The target is Transcription regulator AsnC/Lrp ligand binding domain-containing protein.

Its sequence: MAVSAYVLIRVEADKTKSAFEGLTKLKEVKSAHTVTGPFDIILLVEGKNLHELGEVILSKIRGTEGVSRTMTCVTVEKG

Our starting antibody Fv: VH: QVQLVQSGAEVKKPGASVKVSCKASGYTFILYFIHWVRQAPGQGLEWMGYIFAYNGLIKYNEKFRGKATMTSDTSASTAYMELSSLRSDDTAVYYCARDNGESHALDYWGQGTTVTVSS VL: DIVMTQSPSTLSASVGDRVTITCKASQDVRTDLAWYQQKPGKAPKLLISDDGRLQSGVPSRFSGSGSGTEFTLTISSLQPDDFATYFCQQLANSPYTFGQGTKLEIK

Predicted starting complex, target first:
């Protein structure tokens, strides 16, 4: 069952552009936007299942240069 | 249960090297960052850097670049830090600690490894 | 590097007292600040993570507040187990620097 999540990204100072570029290269990222507020980038990601989301997709995101913190919001109304 | 177990105390002479290990258990090793923090006798805490085993991402505090080398072995769920060209002011307790993931805080710490450098 | 300055450096207090420890950052760190407790010969223990979030298993008499450049750790009613050294750490920008520590001593 496919899963979707919004991943809220906080980046280190002066790293927003490079982090954004790195994150948009990930094939699992469906959309990406720089945003205002307590986070800097919001991603929509899609995976095959919760295992891929938690162990693969989030690890790719967290391993992107400039990313300092993530918060994952799994969607509950769509598969 | 999350646990970080470090290698035992080391006594070294100036100019030698030491490699400290930090074995993780109770969680999926590659999903979390391992940070290294030192504490010289009677002093505060000093952040040295981190390693992310998933992709080998490493970040050093520039103060320790060239002094410290961080590596990991994912098959053994173990992080390592090697200190080279030891001097007496490298005498300290060295801690490994896990990054909390979501909150970006050091939620679990190893017991510390005392490295003593003396002539 | 972001410099974290704690005050006071040493605090003497009695069981039952309300104590406050302050941590100031040289730059805006948003809410990315953690508080740790360390007893002699032991590793630090996480008390408070980002945005004042209390770590599981930490007594509710501990609280953290603040954002930006000024943060406060409060112990509402000091217990014997609370005499220790406390450190703040910013995790907004590397190097993830600690404050110099505050030693809380029994009066």
């Amino acid at each position: 069952m496919a899963v979707s999540a919004y991943v809220l990204i906080r980046v280190e100072a002066d790293k927003t552009k490079s982090a954004f570029e790195g994150l948009t290269k990930l094939k699992e990222v469906k959309s990406a936007h720089t945003v205002t507020g307590p986070f800097d980038i919001i991603l929509l990601v899609e995976g095959k299942n919760l295992h891929e989301l938690g162990e693969v997709i989030l690890s790719k995101i967290r391993g992107t240069e400039g990313v300092s913190r993530t918060m994952t919001c799994v969607t509950v109304e769509k598969g | 249960q999350v646990q970080l177990v470090q290698s035992g105390a080391e006594v070294k002479k100036p100019g030698a090297s030491v490699k400290v290990s930090c074995k993780a258990s109770g969680y999926t090793f590659i999903l979390y960052f391992i940070h290294w923090v030192r504490q010289a006798p009677g002093q505060g805490l000093e952040w040295m850097g981190y390693i992310f085993a998933y992709n080998g991402l490493i970040k050093y505090n520039e103060k320790f670049r060239g002094k410290a080398t961080m590596t990991s072995d994912t098959s053994a769920s173990t992080a390592y830090m090697e200190l080279s060209s030891l001097r007496s002011d490298d005498t300290a307790v060295y801690y490994c600690a896990r990054d909390n993931g979501e909150s970006h805080a050091l939620d679990y710490w190893g017991q510390g490894t005392t490295v003593t450098v003396s002539s | 590097d972001i410099v974290m300055t704690q005050s006071p450096s040493t605090l003497s207090a009695s069981v039952g007292d309300r104590v406050t420890i302050t941590c100031k950052a040289s730059q805006d760190v948003r809410t990315d600040l953690a508080w740790y407790q360390q007893k002699p010969g032991k590793a630090p223990k996480l008390l408070i993570s980002d945005d004042g979030r209390l770590q599981s298993g930490v007594p509710s008499r501990f609280s953290g507040s603040g954002s930006g450049t000024e943060f406060t750790l409060t112990i509402s009613s000091l217990q014997p187990d609370d005499f220790a050294t406390y450190f703040c750490q910013q995790l907004a920008n590397s190097p993830y620097t600690f404050g110099q520590g505050t030693k809380l001593e029994i009066k």

Every structure and binding outcome here comes from a model's prediction, and none from an assay.

## Trial 1: L:Gln55

We begin with L:glutamine 55 to alanine. (H: and L: mark the binder's heavy and light chains, each numbered sequentially; target residues have no prefix.) The glutamine makes no lasting target contact.

With alanine in place, predicted binding stays about level, so we keep the starting design. The alanine is equally uninvolved, which probably explains the result, although H:Lys59 gains a salt bridge to Glu65.

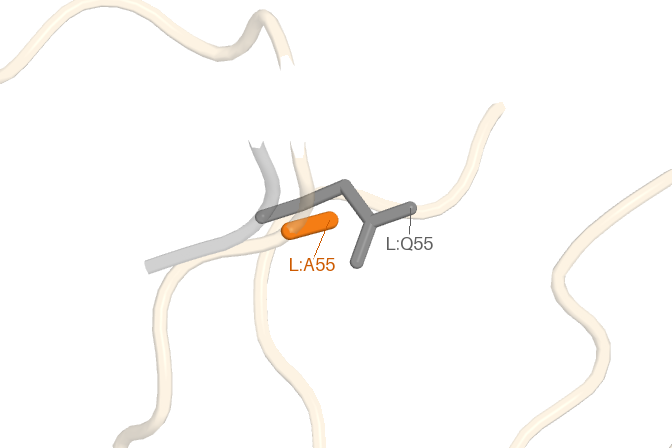
L:glutamine 55 to alanine, old side chain gray and new orange, with no target residue (blue in close-ups) near enough to draw. Throughout, dashed lines are the polar contacts of just the one model drawn; some don't hold up in repeat predictions, and the text doesn't count them.

## Trial 2: H:Phe52 and L:Tyr96

Next we pair H:phenylalanine 52 to methionine with L:tyrosine 96 to alanine. The phenylalanine rests against Ser59, Arg62 and Gly63 on a target helix; the tyrosine hydrogen-bonds to Glu12.

Predicted affinity increases, making this variant the running best. Methionine keeps Ser59 and Arg62, while alanine lets go of Glu12. Among other shifts, Arg62 gains a salt bridge from H:Asp99 and a backbone hydrogen bond from H:Gly101. That may be the benefit, but we cannot yet credit either mutation.

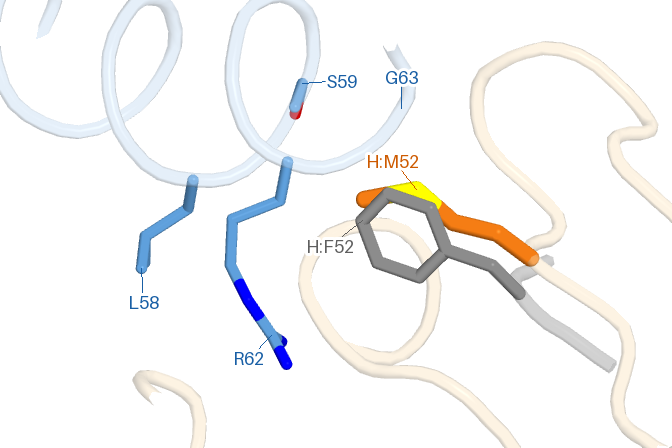
H:phenylalanine 52 to methionine, beside Leu58, Ser59, Arg62 and Gly63.

## Trial 3: H:Met52

Now take H:methionine 52 to phenylalanine, putting the ring back where methionine touches Ser59 and Arg62.

Against the running best, this is predicted to give a better binder, and we carry it forward. The ring lies against Ser59 and Gly63, plausibly because a flat face suits the helix surface at a glycine. Only L:Ala96 now differs from the start, so that mutation is favorable by itself.

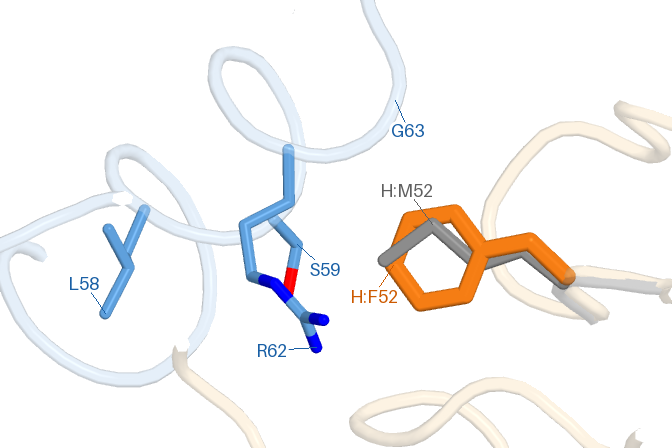
H:methionine 52 to phenylalanine, beside Leu58, Ser59, Arg62 and Gly63.

## Trial 4: L:Arg30 and L:Ser94

Consider L:arginine 30 to glutamate with L:serine 94 to arginine. The original arginine lies against the like-charged Arg10, but bonds to Asp40 and the Pro38 backbone. The serine hydrogen-bonds to Glu12 through both side chain and backbone.

In the modelled complex, this change sharply reduces affinity, and we drop it. Yet L:Glu30 forms a salt bridge with Arg10, and L:Arg94 with Glu12. Matching charges apparently cannot replace the original fit, though either mutation could be responsible.

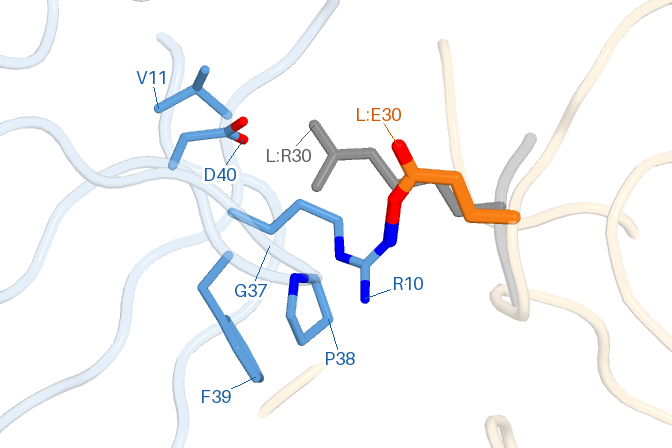
L:arginine 30 to glutamate, near Arg10, Pro38 and Asp40.

## Trial 5: H:Tyr54

Back at the helix, we try H:tyrosine 54 to leucine. The tyrosine leans on Ser59 and Lys60.

With leucine in place, predicted binding falls, so tyrosine stays. Leucine reaches the same residues, while H:Leu57 slips off Gly63. A branched side chain may cover this surface less well than a ring.

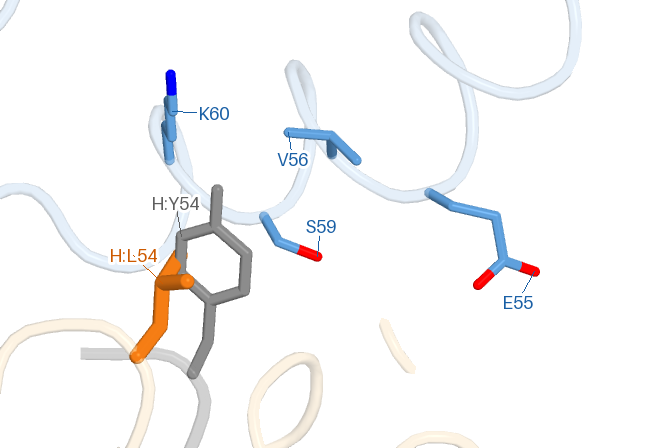
H:tyrosine 54 to leucine, near Ser59 and Lys60.

## Trial 6: H:Asp99 and L:Ser94

Here we combine H:aspartate 99 to glycine and L:serine 94 to glycine. The aspartate pairs with Arg62, and the serine bonds to Glu12.

Computed affinity drops far below the running best, which we keep. Neither glycine holds the target, and H:Ser103 loses its contacts with Arg62 and Arg69. Missing polar anchors and looser loops could both contribute; we cannot apportion the loss.

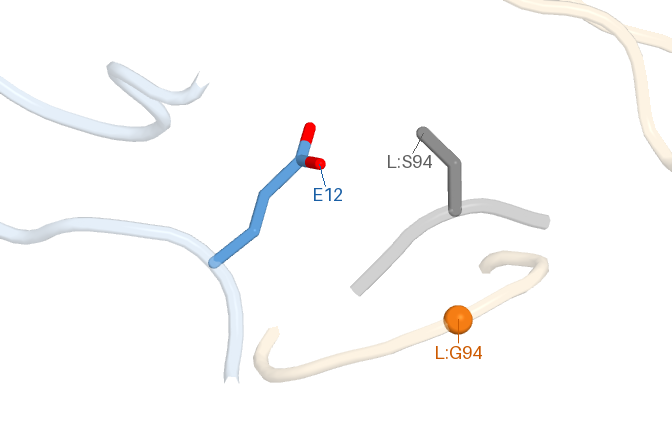
L:serine 94 to glycine, beside Glu12.

## Trial 7: H:Asn55 and H:His104

This trial makes H:asparagine 55 to histidine and H:histidine 104 to tyrosine. The asparagine hydrogen-bonds to the Gly63 backbone; H:His104 only grazes Arg62, Val67 and Ser68.

Against the running best, the pair is predicted to leave a poorer binder, so we set it aside. H:His55 bonds to the Ser59 backbone and touches Lys60 and Gly63, while H:Tyr104 bonds to Glu12 and meets Ser68. But H:Tyr54 loses Lys60, suggesting that added bulk disturbs existing packing.

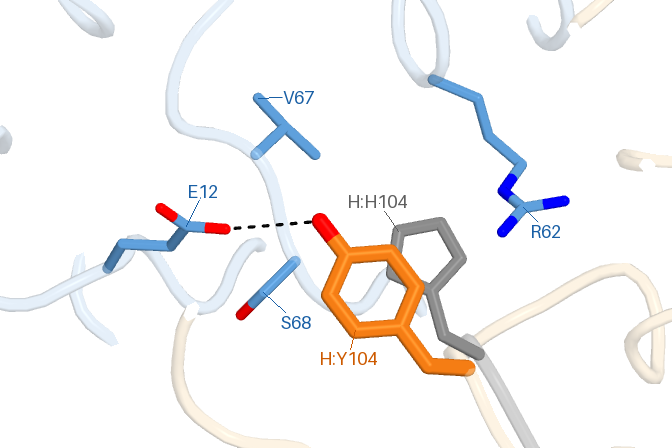
H:histidine 104 to tyrosine, among Glu12, Arg62, Val67 and Ser68.

## Trial 8: H:His104 and L:Asn93

Now H:histidine 104 to glutamine accompanies L:asparagine 93 to histidine. H:His104 has only glancing contacts, whereas the asparagine sits against Glu12 and hydrogen-bonds to the Ala13 backbone.

For the modelled complex, this is a strongly affinity-reducing change, and we discard it. H:Gln104 merely brushes Ser68, and L:His93 hardly reaches Ala13. Losing the asparagine's bond is a plausible cause, though H:Ser103 and L:Thr31 also lose hydrogen bonds.

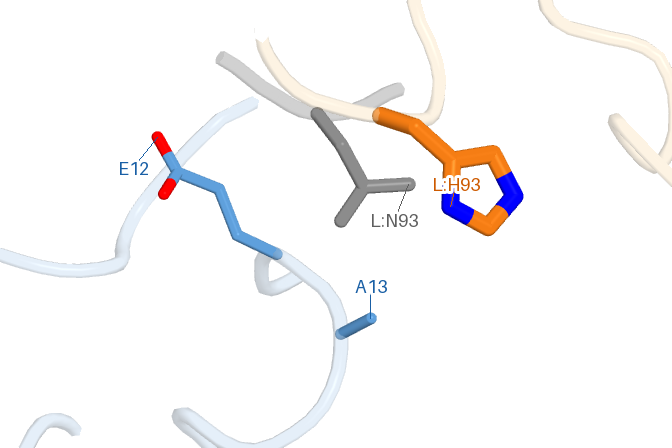
L:asparagine 93 to histidine, beside Glu12 and Ala13.

## Trial 9: H:Asp107 and L:Leu91

We turn to H:aspartate 107 to leucine and L:leucine 91 to valine. The aspartate has no persistent target partner, and L:Leu91 just skims Ser68.

With both in place, predicted binding rises, giving a new running best. Their own contacts are unchanged, but H:Leu31 and H:Tyr32 settle against Leu58, while H:Leu57 eases off Gly63. The effect may be indirect, through loop positioning, and neither mutation can claim it alone.

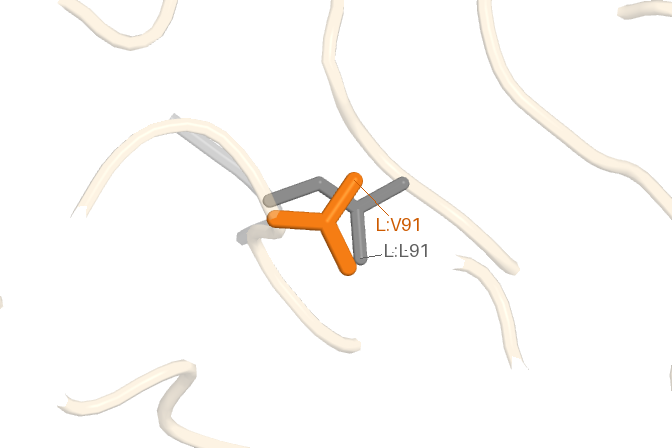
L:leucine 91 to valine, with no target residue close enough to draw.

## Trial 10: H:Glu102 and L:Arg30

Take H:glutamate 102 to valine with L:arginine 30 to serine. The glutamate bonds to Thr70, backbone to backbone; the arginine contacts Arg10, Pro38 and Asp40.

Expected affinity roughly matches the running best, which stands. Valine preserves the backbone bond, and serine touches and hydrogen-bonds to Arg10. That bond, with less charge repulsion, may offset losing the Asp40 salt bridge.

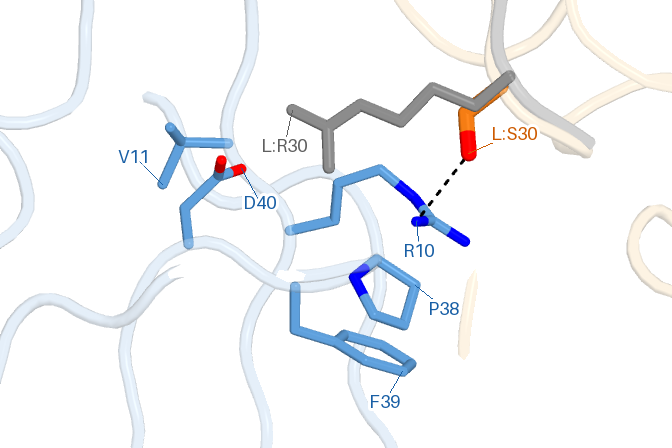
L:arginine 30 to serine, near Arg10, Pro38 and Asp40.

## Trial 11: H:Leu57 and L:Asp32

Next come H:leucine 57 to glycine and L:aspartate 32 to threonine. The leucine lightly touches Gly63 and Glu65; the aspartate forms salt bridges with Arg10 and Arg69.

Against the running best, these are predicted to leave binding essentially unchanged, and we adopt neither. Glycine makes no stable contact, threonine hydrogen-bonds to Arg10, and L:Ser94 loses its bonds to Glu12. L:Asp51 now pairs with Arg10, so another carboxylate may be compensating.

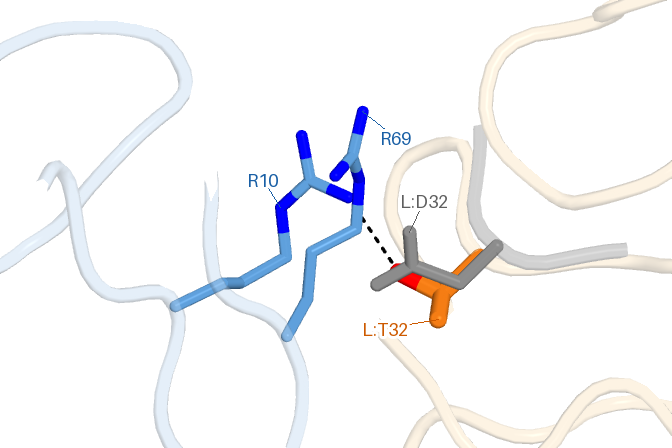
L:aspartate 32 to threonine, beside Arg10 and Arg69.

## Trial 12: H:Tyr32 and H:Ser103

Consider H:tyrosine 32 to proline with H:serine 103 to glutamate. The tyrosine covers Leu58; the serine touches Arg69 and bonds through its backbone to Arg62.

In the computed complex, this change reduces affinity, so we leave it behind. Proline only grazes Arg62, and glutamate keeps Arg69 without the Arg62 bond. Leu58 gains H:Ile30 but loses H:Leu31 as well as the tyrosine. Poorer packing or the missing bond could explain the decline.

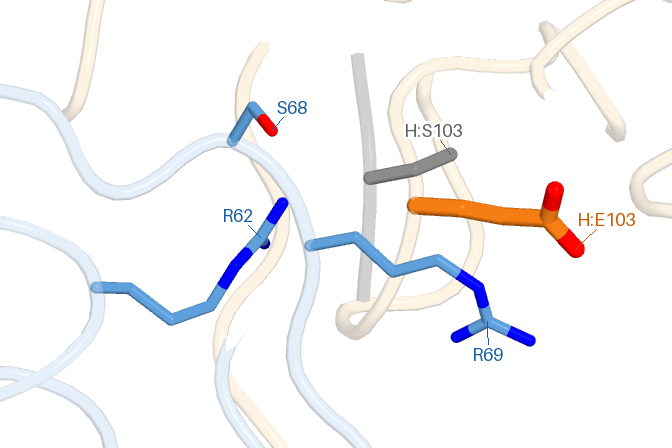
H:serine 103 to glutamate, near Arg62, Ser68 and Arg69.

## Trial 13: H:Phe33 and H:Gly101

Here we make H:phenylalanine 33 to leucine and H:glycine 101 to phenylalanine. Both original residues engage Arg62, the ring by packing and the glycine through its backbone.

With these in place, predicted binding falls steeply, and the running best stands. H:Phe101 keeps the backbone bond and reaches Leu58, but H:Leu31 and H:Tyr32 lose that residue, and H:Leu33 scarcely meets Arg62. We may be removing a useful ring, adding an intrusive one, or both.

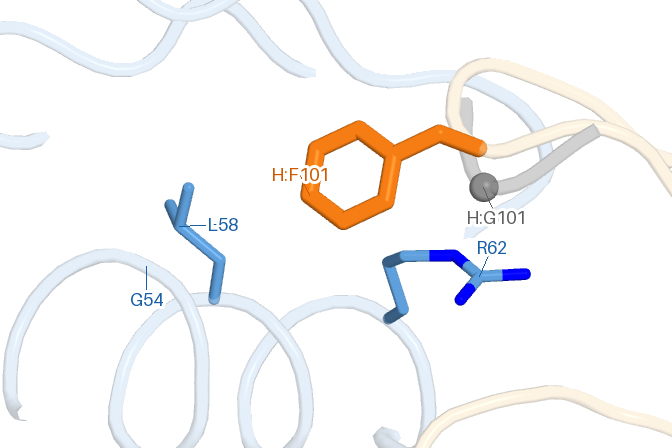
H:glycine 101 to phenylalanine, near Gly54, Leu58 and Arg62.

## Trial 14: H:Glu102

Now try H:glutamate 102 to tyrosine, where the main chain bonds to Thr70.

Modelled affinity is about equal to the running best, so glutamate stays. Tyrosine retains the bond, although some light-chain contacts with Pro38 and Arg69 lapse. As with valine, the backbone seems to matter more than the side chain.

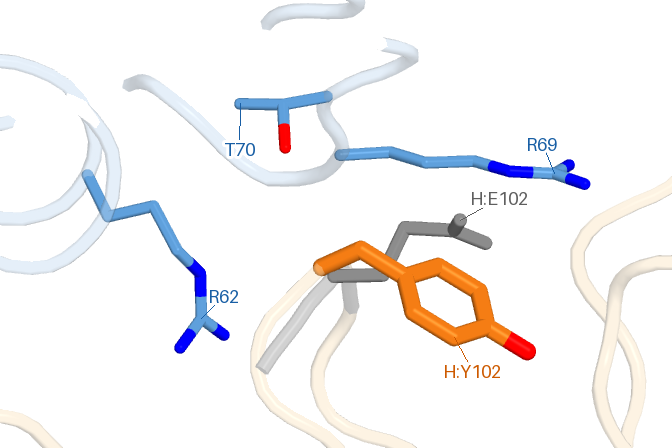
H:glutamate 102 to tyrosine, near Arg62, Arg69 and Thr70.

## Trial 15: H:Gly101

We move to H:glycine 101 to glutamate. The glycine's backbone hydrogen-bonds to Arg62.

Against the running best, this is predicted to leave the binder much the same, and we keep glycine. Glutamate preserves the bond and touches Leu58 without displacing H:Leu31 or H:Tyr32. There appears to be room here for a flexible side chain.

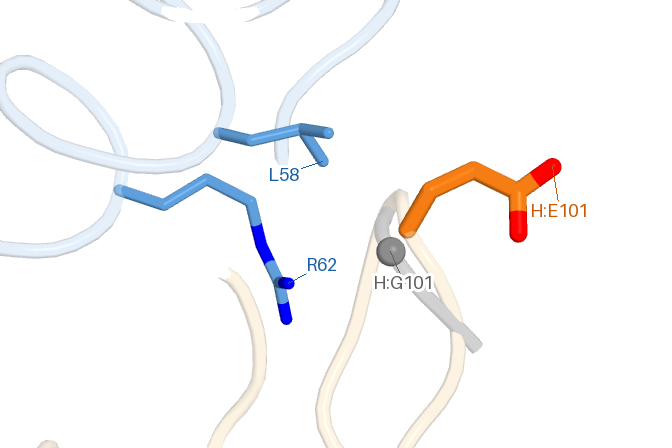
H:glycine 101 to glutamate, beside Leu58 and Arg62.

## What the predictions favor

Our overall best comes from trial 9 and is predicted to bind far better than the start. It carries L:tyrosine 96 to alanine, L:leucine 91 to valine and H:aspartate 107 to leucine.

Its sequence: VH: QVQLVQSGAEVKKPGASVKVSCKASGYTFILYFIHWVRQAPGQGLEWMGYIFAYNGLIKYNEKFRGKATMTSDTSASTAYMELSSLRSDDTAVYYCARDNGESHALLYWGQGTTVTVSS VL: DIVMTQSPSTLSASVGDRVTITCKASQDVRTDLAWYQQKPGKAPKLLISDDGRLQSGVPSRFSGSGSGTEFTLTISSLQPDDFATYFCQQVANSPATFGQGTKLEIK

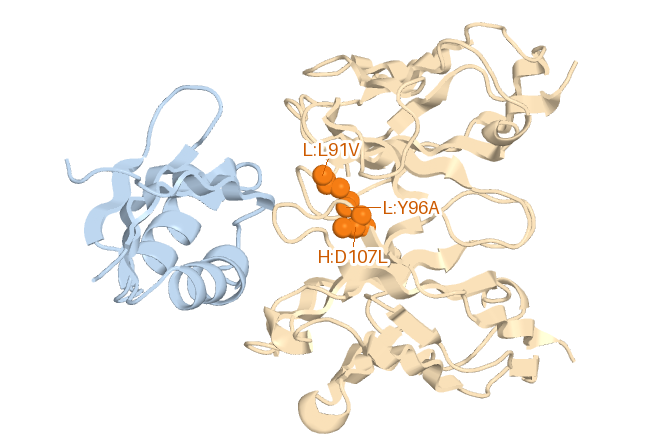
The final complex, with target pale blue, binder pale orange and side chains that differ from the start as orange spheres.

So what does this target want? Along its helix, the predictions favor aromatic rings at H:52 and H:54. Paired mutations suggest, less directly, keeping H:Tyr32 on Leu58, H:Phe33 and H:Asp99 around Arg62, and small polar residues at H:55, H:103, L:93 and L:94. Acidic light-chain residues meet Arg10 and Arg69, with some room for exchange, while H:101 and H:102 bond through their backbones and tolerate some substitution.

Away from the main contacts, the predictions favor alanine over tyrosine at L:96, and L:Val91 together with H:Leu107. They argue against trading the helix-facing rings for nonaromatic side chains, or replacing compact hydrogen-bonding residues with glycine or bulkier groups, even when a new salt bridge results.